A phenylalanine ring projects from a helix of the target, subunit IIB of a PTS sugar transporter from Erysipelotrichaceae. Around it, small polar side chains, hydrophobic residues and a pair of lysines make up the site for an 83-residue helical minibinder. All structures and binding changes described here come from computation, not experiment.

Target sequence: MNVLLVCSGGVSASIFMKKLKQMAEEKKIKFQLKACSLSSVTNTDILLLSPQVAYAKRQLQVYVEDEAHLIQINNFDYASLNTNNVLNEIMNIYTKDMGCK

Starting binder: SVKEFIKFLRRLAKEASSEDARRLLYLQVGVAEEFEKDPEKDREDTKDKIIVNTEVIADNLGSSEMRQELARRAAEFIREVFN

In silico complex, binder last:
Amino acid sequence: MNVLLVCSGGVSASIFMKKLKQMAEEKKIKFQLKACSLSSVTNTDILLLSPQVAYAKRQLQVYVEDEAHLIQINNFDYASLNTNNVLNEIMNIYTKDMGCK
Amino acid sequence: SVKEFIKFLRRLAKEASSEDARRLLYLQVGVAEEFEKDPEKDREDTKDKIIVNTEVIADNLGSSEMRQELARRAAEFIREVFN
Repeated sequence: MNVLLVCSGGVSASIFMKKLKQMAEEKKIKFQLKACSLSSVTNTDILLLSPQVAYAKRQLQVYVEDEAHLIQINNFDYASLNTNNVLNEIMNIYTKDMGCK
Repeated sequence: SVKEFIKFLRRLAKEASSEDARRLLYLQVGVAEEFEKDPEKDREDTKDKIIVNTEVIADNLGSSEMRQELARRAAEFIREVFN
């Protein structure tokens, strides 16, 4: 399962990615997690949008099979590093739409 | 200087026009207050939260002057406290 974080770059995205990878390791969840800029987005199973790129949500829907596979991370979860909440959203999609495949 | 950072954040929250910016500023106040109570607890996590929340606040501030002052004060606080 491929998960792609679209972000504006910077230290915040690196920190969020680090924390998300750590949480996934703690829960023993295996997926491939990468970050990219808005101009470098490619097709993926799940697309995460940082708050800074939320304005592009509609244009980014073409990179996922289902618009429900696009997760917009709200300001408060991103700022508080609530990676557990984000990971739970990813796993809900996986178990609903991908786990039977 | 933790007290000075907290005073600055509370002042900025009163001046912020965006509800999201105000709520994020009070979130940052909470992080700083917990640090003040126990400076050795989860220092790296606290540092990370301050860094990320500062950037999110800046994106929700309409004033370039407020964004610049926030960036300066947050950088000064991180340097003084975590370095």

Every mutation is in the binder, and each step is compared with the current lead, initially the starting design.

## Step 1: Positions 27 and 35

The first variant is L27→M + F35→H. In helix 2, L27 only grazes target A79 and S80, while F35 has no lasting contact. The pair is predicted to stabilize the complex and becomes the current lead. M27 rests against target F76 and S80; H35 stays off the interface. Methionine's longer reach toward the ring is a plausible cause, though neither mutation is tested alone.

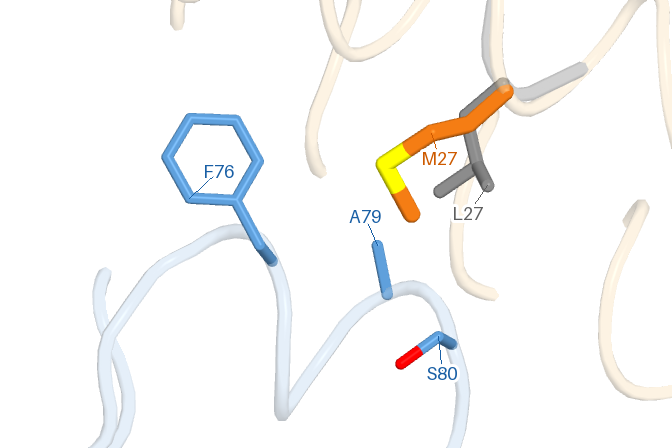
L27→M beside target F76, A79 and S80, with the old side chain gray, the new one orange and target residues blue. Each close-up shows one of several predicted models, with close polar atoms joined by dashes; the description keeps to bonds found in a majority of the models.

## Step 2: Positions 24, 45 and 55

Next comes L24→M + D45→S + E55→R. L24 lies against target N75 and F76. In helix 3, D45 forms a salt bridge with target K19, and E55 hydrogen-bonds to target S12. Binding is predicted to diminish sharply, and the variant is dropped. No reliable bound structure emerges, but removing two carboxylates probably costs both polar links.

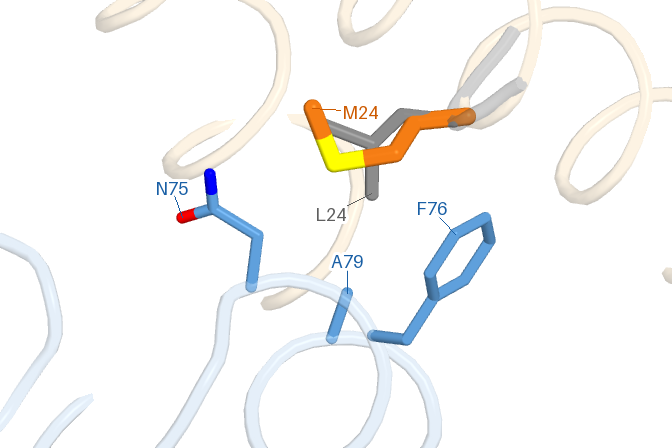
L24→M with target N75, F76 and A79.

## Step 3: Positions 20 and 59

D20→V + D59→F replaces two aspartates, the first touching target F76 and the second hydrogen-bonded to target Q52. This is predicted to boost binding, and both mutations are carried forward. V20 contacts target N75 and F76, and F59 leans on Q52. Binder E55 gains a hydrogen bond to the target S12 backbone, and binder N60 gains one to N75. Nonpolar groups may suit these spots because covering them costs less than stripping water from a charge.

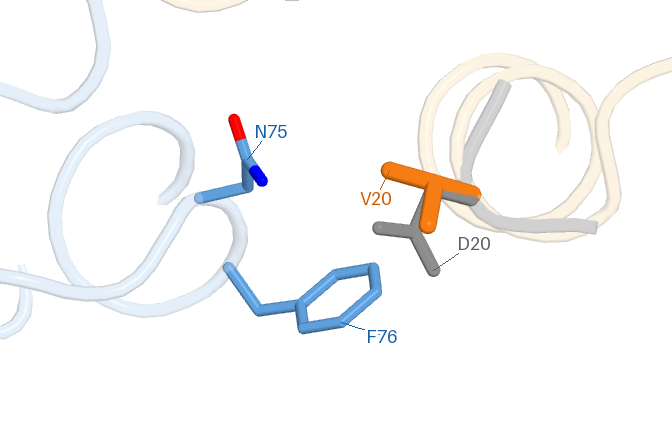
D20→V with target N75 and F76.

## Step 4: Positions 63 and 78

S63→D + I78→V alters a loop and helix 4, at positions without persistent target contacts. Predicted binding is essentially unchanged, so the current lead stays. The new residues also remain clear of the target.

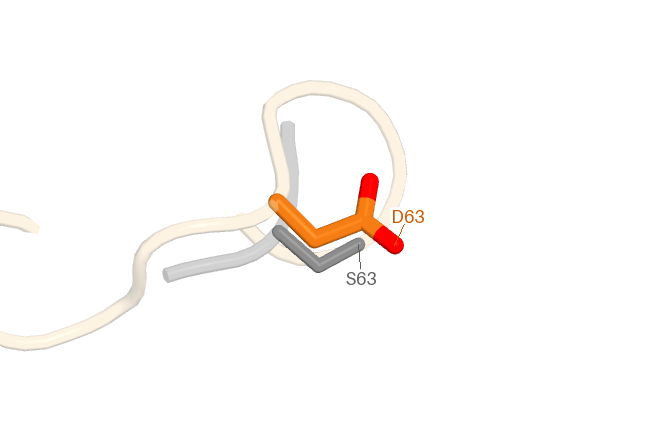
S63→D, with no target residue near enough to draw.

## Step 5: Positions 45, 48 and 56

D45→N + D48→E + V56→Y runs along helix 3. D45 pairs with target K19; D48 bridges target K18 and K19 and touches I15; V56 meets target N75, Y78 and A79. The set is predicted to destabilize the complex severely and is discarded. Without a trustworthy structure, the cause is open: a lost charge, a displaced carboxylate or an oversized ring could each contribute.

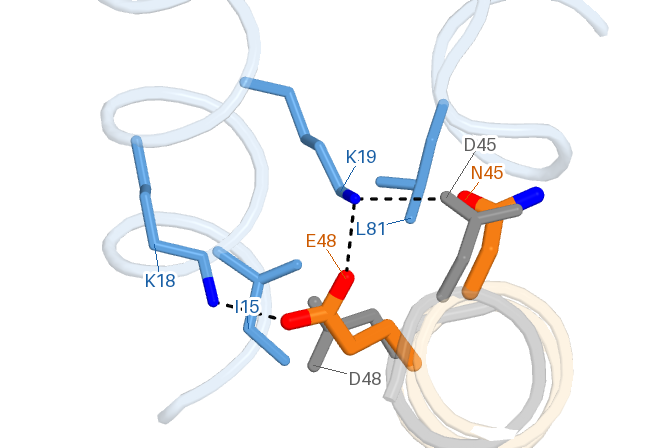
D48→E and D45→N with target I15, K18, K19 and L81.

## Step 6: Positions 23, 63 and 81

In R23→K + S63→D + V81→E, only R23 starts at the interface, against target F76. The trio is predicted to stabilize the complex and takes over as the current lead. K23 still touches F76, and the new acids make no regular target contact, so the contacts do not explain the gain.

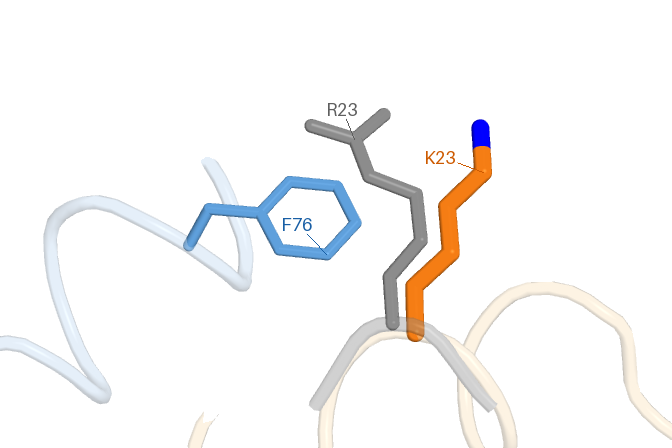
R23→K beside target F76.

## Step 7: Positions 23 and 52

K23→L + V52→E changes a neighbor of target F76 and the valine nestled among target S12, I15, Y78 and L81. Predicted binding diminishes steeply, leaving the current lead in place. The variant has no dependable docked position. Glutamate is the likelier culprit, since it would put a charge into a mostly hydrophobic hollow.

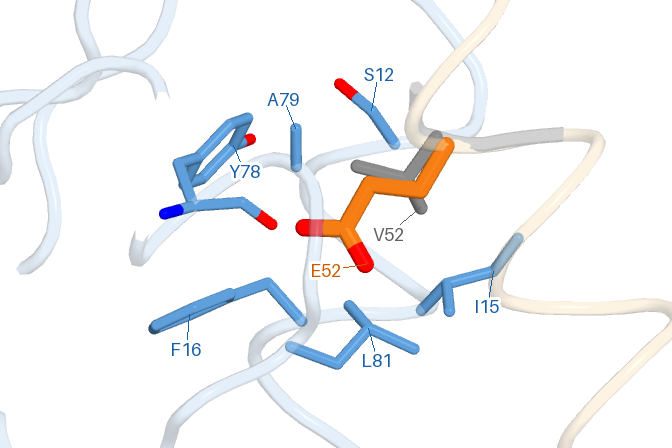
V52→E laid onto the earlier design's pose, among target residues including S12, I15, Y78 and L81.

## Step 8: Positions 23 and 24

K23→F + L24→M modifies two residues that touch target F76, with L24 also reaching target N75. The pair is predicted to destabilize the complex greatly and is not kept. Both replacements retain those contacts and M24 adds target A79, but binder N60 loses its hydrogen bond to N75. The new shapes may shift the binder slightly; touching more residues need not mean fitting better.

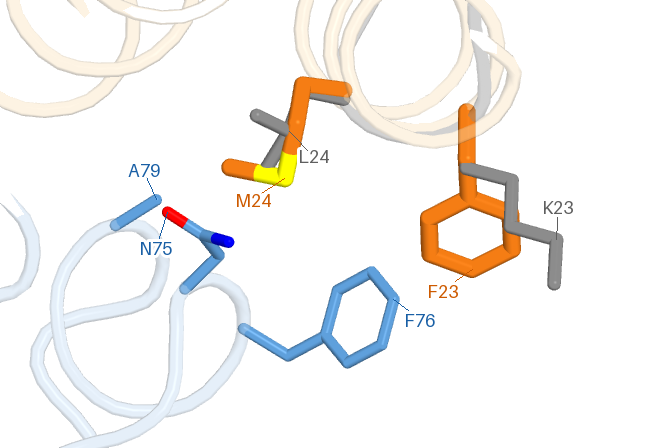
L24→M and K23→F with target N75, F76 and A79.

## Step 9: Positions 48 and 49

With D48→V + K49→E, the changes fall on the aspartate bridging target K18 and K19 and the lysine lying against target L81. A large loss of binding is predicted, and the pair is set aside. No convincing complex forms in the model. Valine cannot make salt bridges, and an acid one position along presumably cannot substitute.

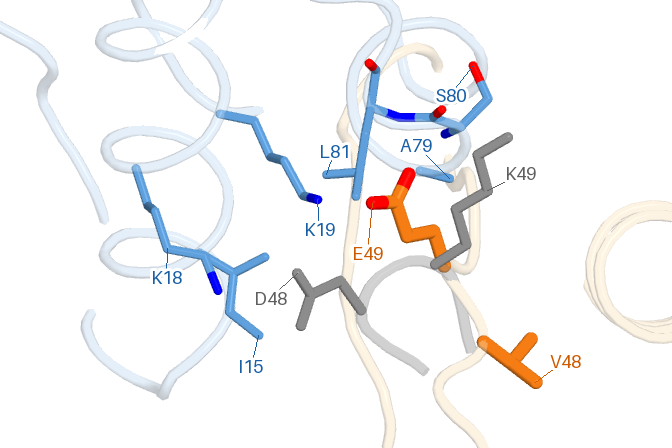
D48→V and K49→E laid onto the earlier design's pose, near target I15, K18, K19 and L81.

## Step 10: Positions 23 and 24

K23→F + L24→E places a ring and an acid where lysine and leucine meet target F76. The current lead survives, as the pair is predicted to diminish binding drastically. The binder's placement becomes uncertain. A carboxylate probably suits the ring poorly, although F23 is shared with step 8 and may also be responsible.

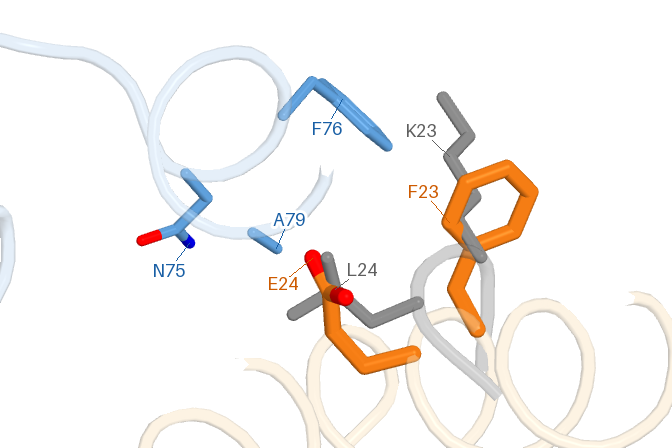
L24→E and K23→F with target N75, F76 and A79.

## Step 11: Positions 23 and 24

K23→R + L24→I restores the original arginine beside target F76 and rebranches the leucine touching target N75 and F76. Despite its conservative chemistry, the pair is predicted to destabilize the complex strongly and is dropped. The old contacts persist, and I24 and binder V52 both gain target A79, so the contacts offer no clear explanation. Isoleucine branches nearer the backbone and may sit awkwardly here, but the arginine also undoes part of step 6.

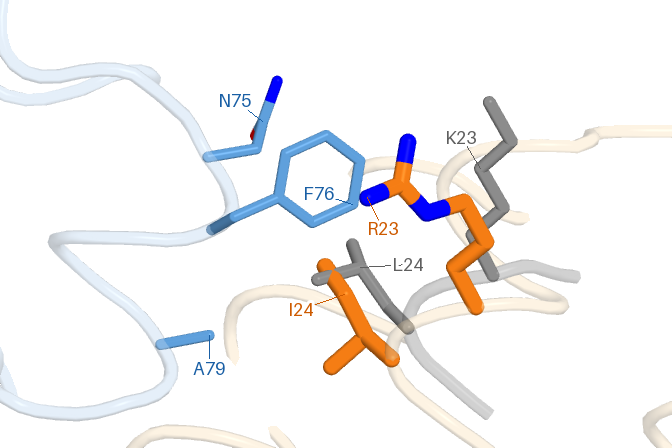
L24→I and K23→R with target N75, F76 and A79.

## Step 12: Positions 24 and 52

L24→I + V52→I involves the leucine beside target N75 and F76 and the valine facing target S12, I15, Y78 and L81. Binding is predicted to diminish greatly, and neither mutation is retained. Both isoleucines reach target A79, and I52 trades I15 for target F16. Binder D48 loses target K19, and binder K49 loses L81. The extra methyl group may displace helix 3, though I24 also featured in the previous loss.

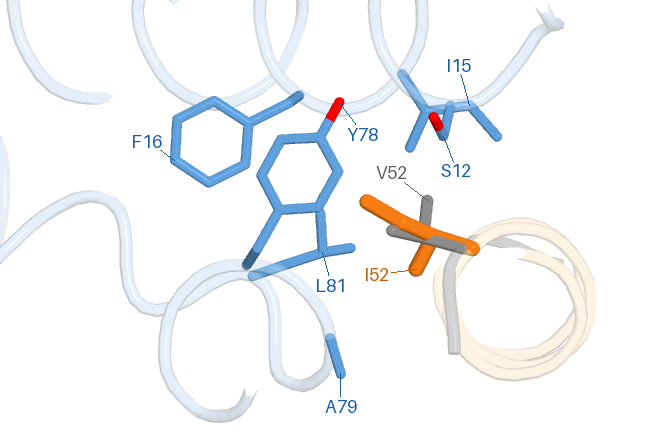
V52→I among target S12, I15, F16, Y78, A79 and L81.

## Step 13: Positions 44 and 59

In the current lead, E44 forms a salt bridge with target K18, and F59 lies on target P51 and Q52. E44→R + F59→W is predicted to destabilize the complex, less severely than the preceding variants, and is not adopted. R44 brings positive charge close to K18, and W59 contacts only Q52. Binder D48 also loses its bridge to K18, and binder E55 its hydrogen bonds to the target backbone. Both repulsion and the bulkier ring could be at work.

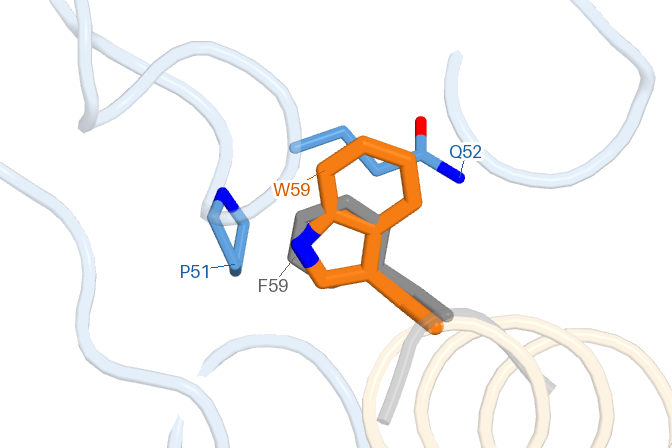
F59→W beside target P51 and Q52.

## Step 14: Positions 45, 52 and 55

D45→H + V52→A + E55→K alters the partner of target K19, the valine in the hydrophobic hollow, and the glutamate hydrogen-bonded to target S12 and the backbone of V11 and S12. The prediction is for greatly diminished binding, so the current lead stands. No binding mode is well defined. Alanine probably underfills the hollow, histidine lacks the negative charge, and lysine cannot accept hydrogen bonds from backbone amides.

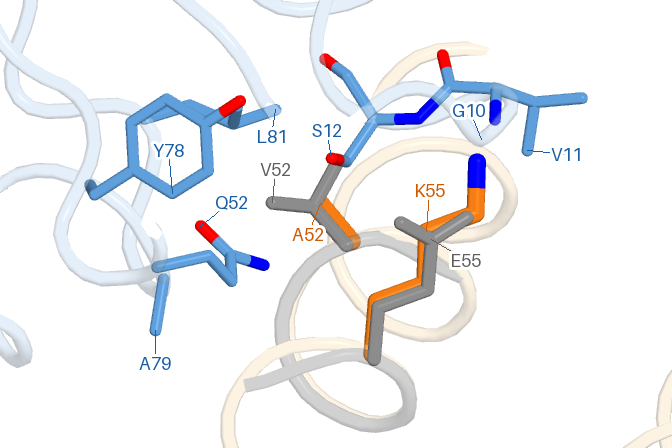
E55→K and V52→A laid onto the earlier design's pose, near target V11, S12, Y78 and L81.

## Step 15: Positions 27 and 48

M27→E + D48→S replaces the methionine on target F76 and S80 and the aspartate bridging target K18 and K19. This pair is predicted to destabilize the complex substantially and goes no further. E27 merely brushes F76, S48 makes no salt bridges, and binder E44 loses K18 too. Nonpolar contact and charge pairing apparently suffer together.

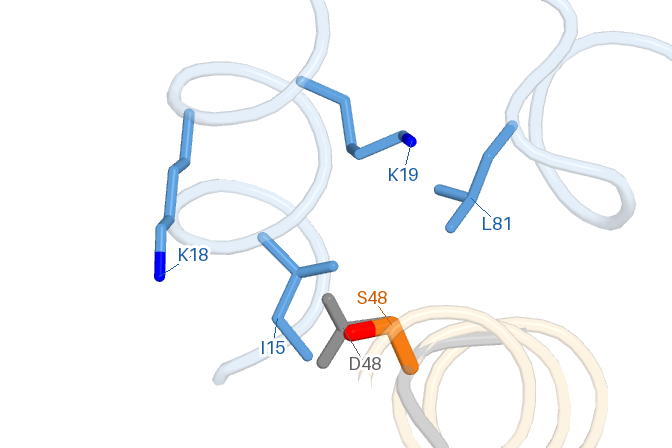
D48→S with target I15, K18, K19 and L81.

## Step 16: Positions 56 and 57

V56→L + I57→L changes adjacent residues in helix 3. V56 touches target N75, Y78 and A79, whereas I57 has no sustained contact. The pair is predicted to boost binding and becomes the current lead. L56 keeps those neighbors and reaches target P51 and Q52, while L57 stays off the interface. Binder E55 gains target G10, though binder L24 and N60 lose N75. Leucine plausibly fills space that valine left empty, but a contribution from L57 cannot be excluded.

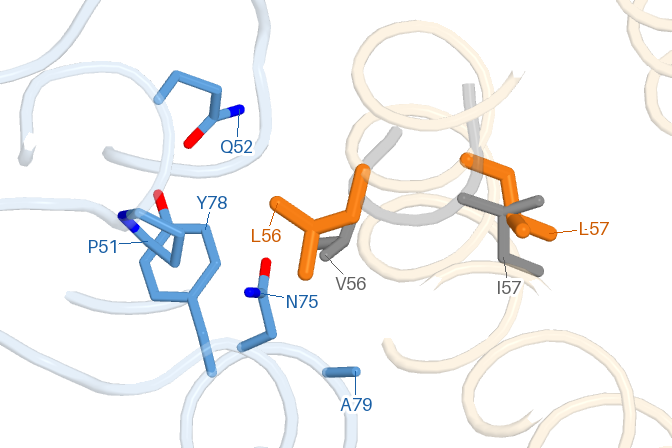
V56→L and I57→L with target P51, Q52, N75, Y78 and A79.

## Step 17: Positions 55 and 56

E55→F + L56→F puts rings in place of the glutamate bonded to target V11 and S12 and the leucine spanning target P51, Q52, N75, Y78 and A79. The complex is predicted to be heavily destabilized, and the variant is discarded. It yields no credible bound arrangement. F55 cannot make the glutamate's hydrogen bonds, and F56 may be too bulky, as Y56 may have been.

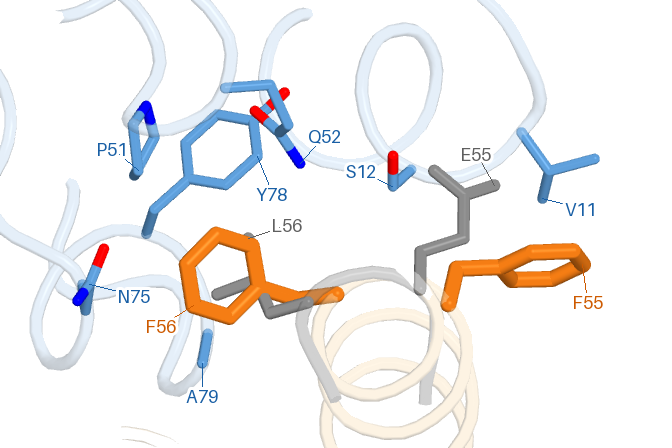
L56→F and E55→F among target residues including V11, S12, P51 and Y78.

## What the target asks of a binder

The best design is the lead from step 16, which also carries the mutations of steps 1, 3 and 6. Its interface is modelled with confidence, and it is predicted to bind far better than the starting design.

Final binder: SVKEFIKFLRRLAKEASSEVARKLLYMQVGVAEEHEKDPEKDREDTKDKIIVNTELLAFNLGDSEMRQELARRAAEFIREEFN

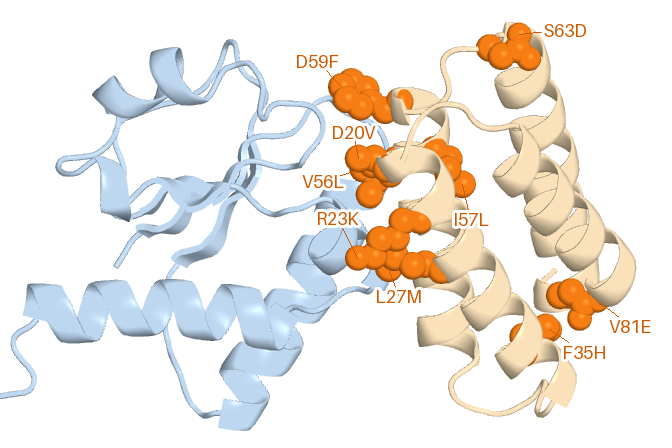
The final complex, with the target pale blue, the binder pale orange and side chains that differ from the start as orange spheres.

The predictions favor a hydrophobic center on helix 3: binder V52 in the hollow by target I15, Y78 and L81, and L56 reaching toward target P51. On one side, acidic binder residues E44, D45 and D48 meet target K18 and K19. On the other, binder E55 accepts hydrogen bonds at target V11 and S12, and F59 covers target Q52. From helix 2, binder V20, K23, L24 and M27 surround target F76 with largely nonpolar surface.

They disfavor removing those acids, placing positive charge by the target lysines, resizing or charging V52, putting a ring at binder position 56, and replacing L24, even with isoleucine. Because mutations always came in groups, these preferences are inferred from patterns and are not established for any single position.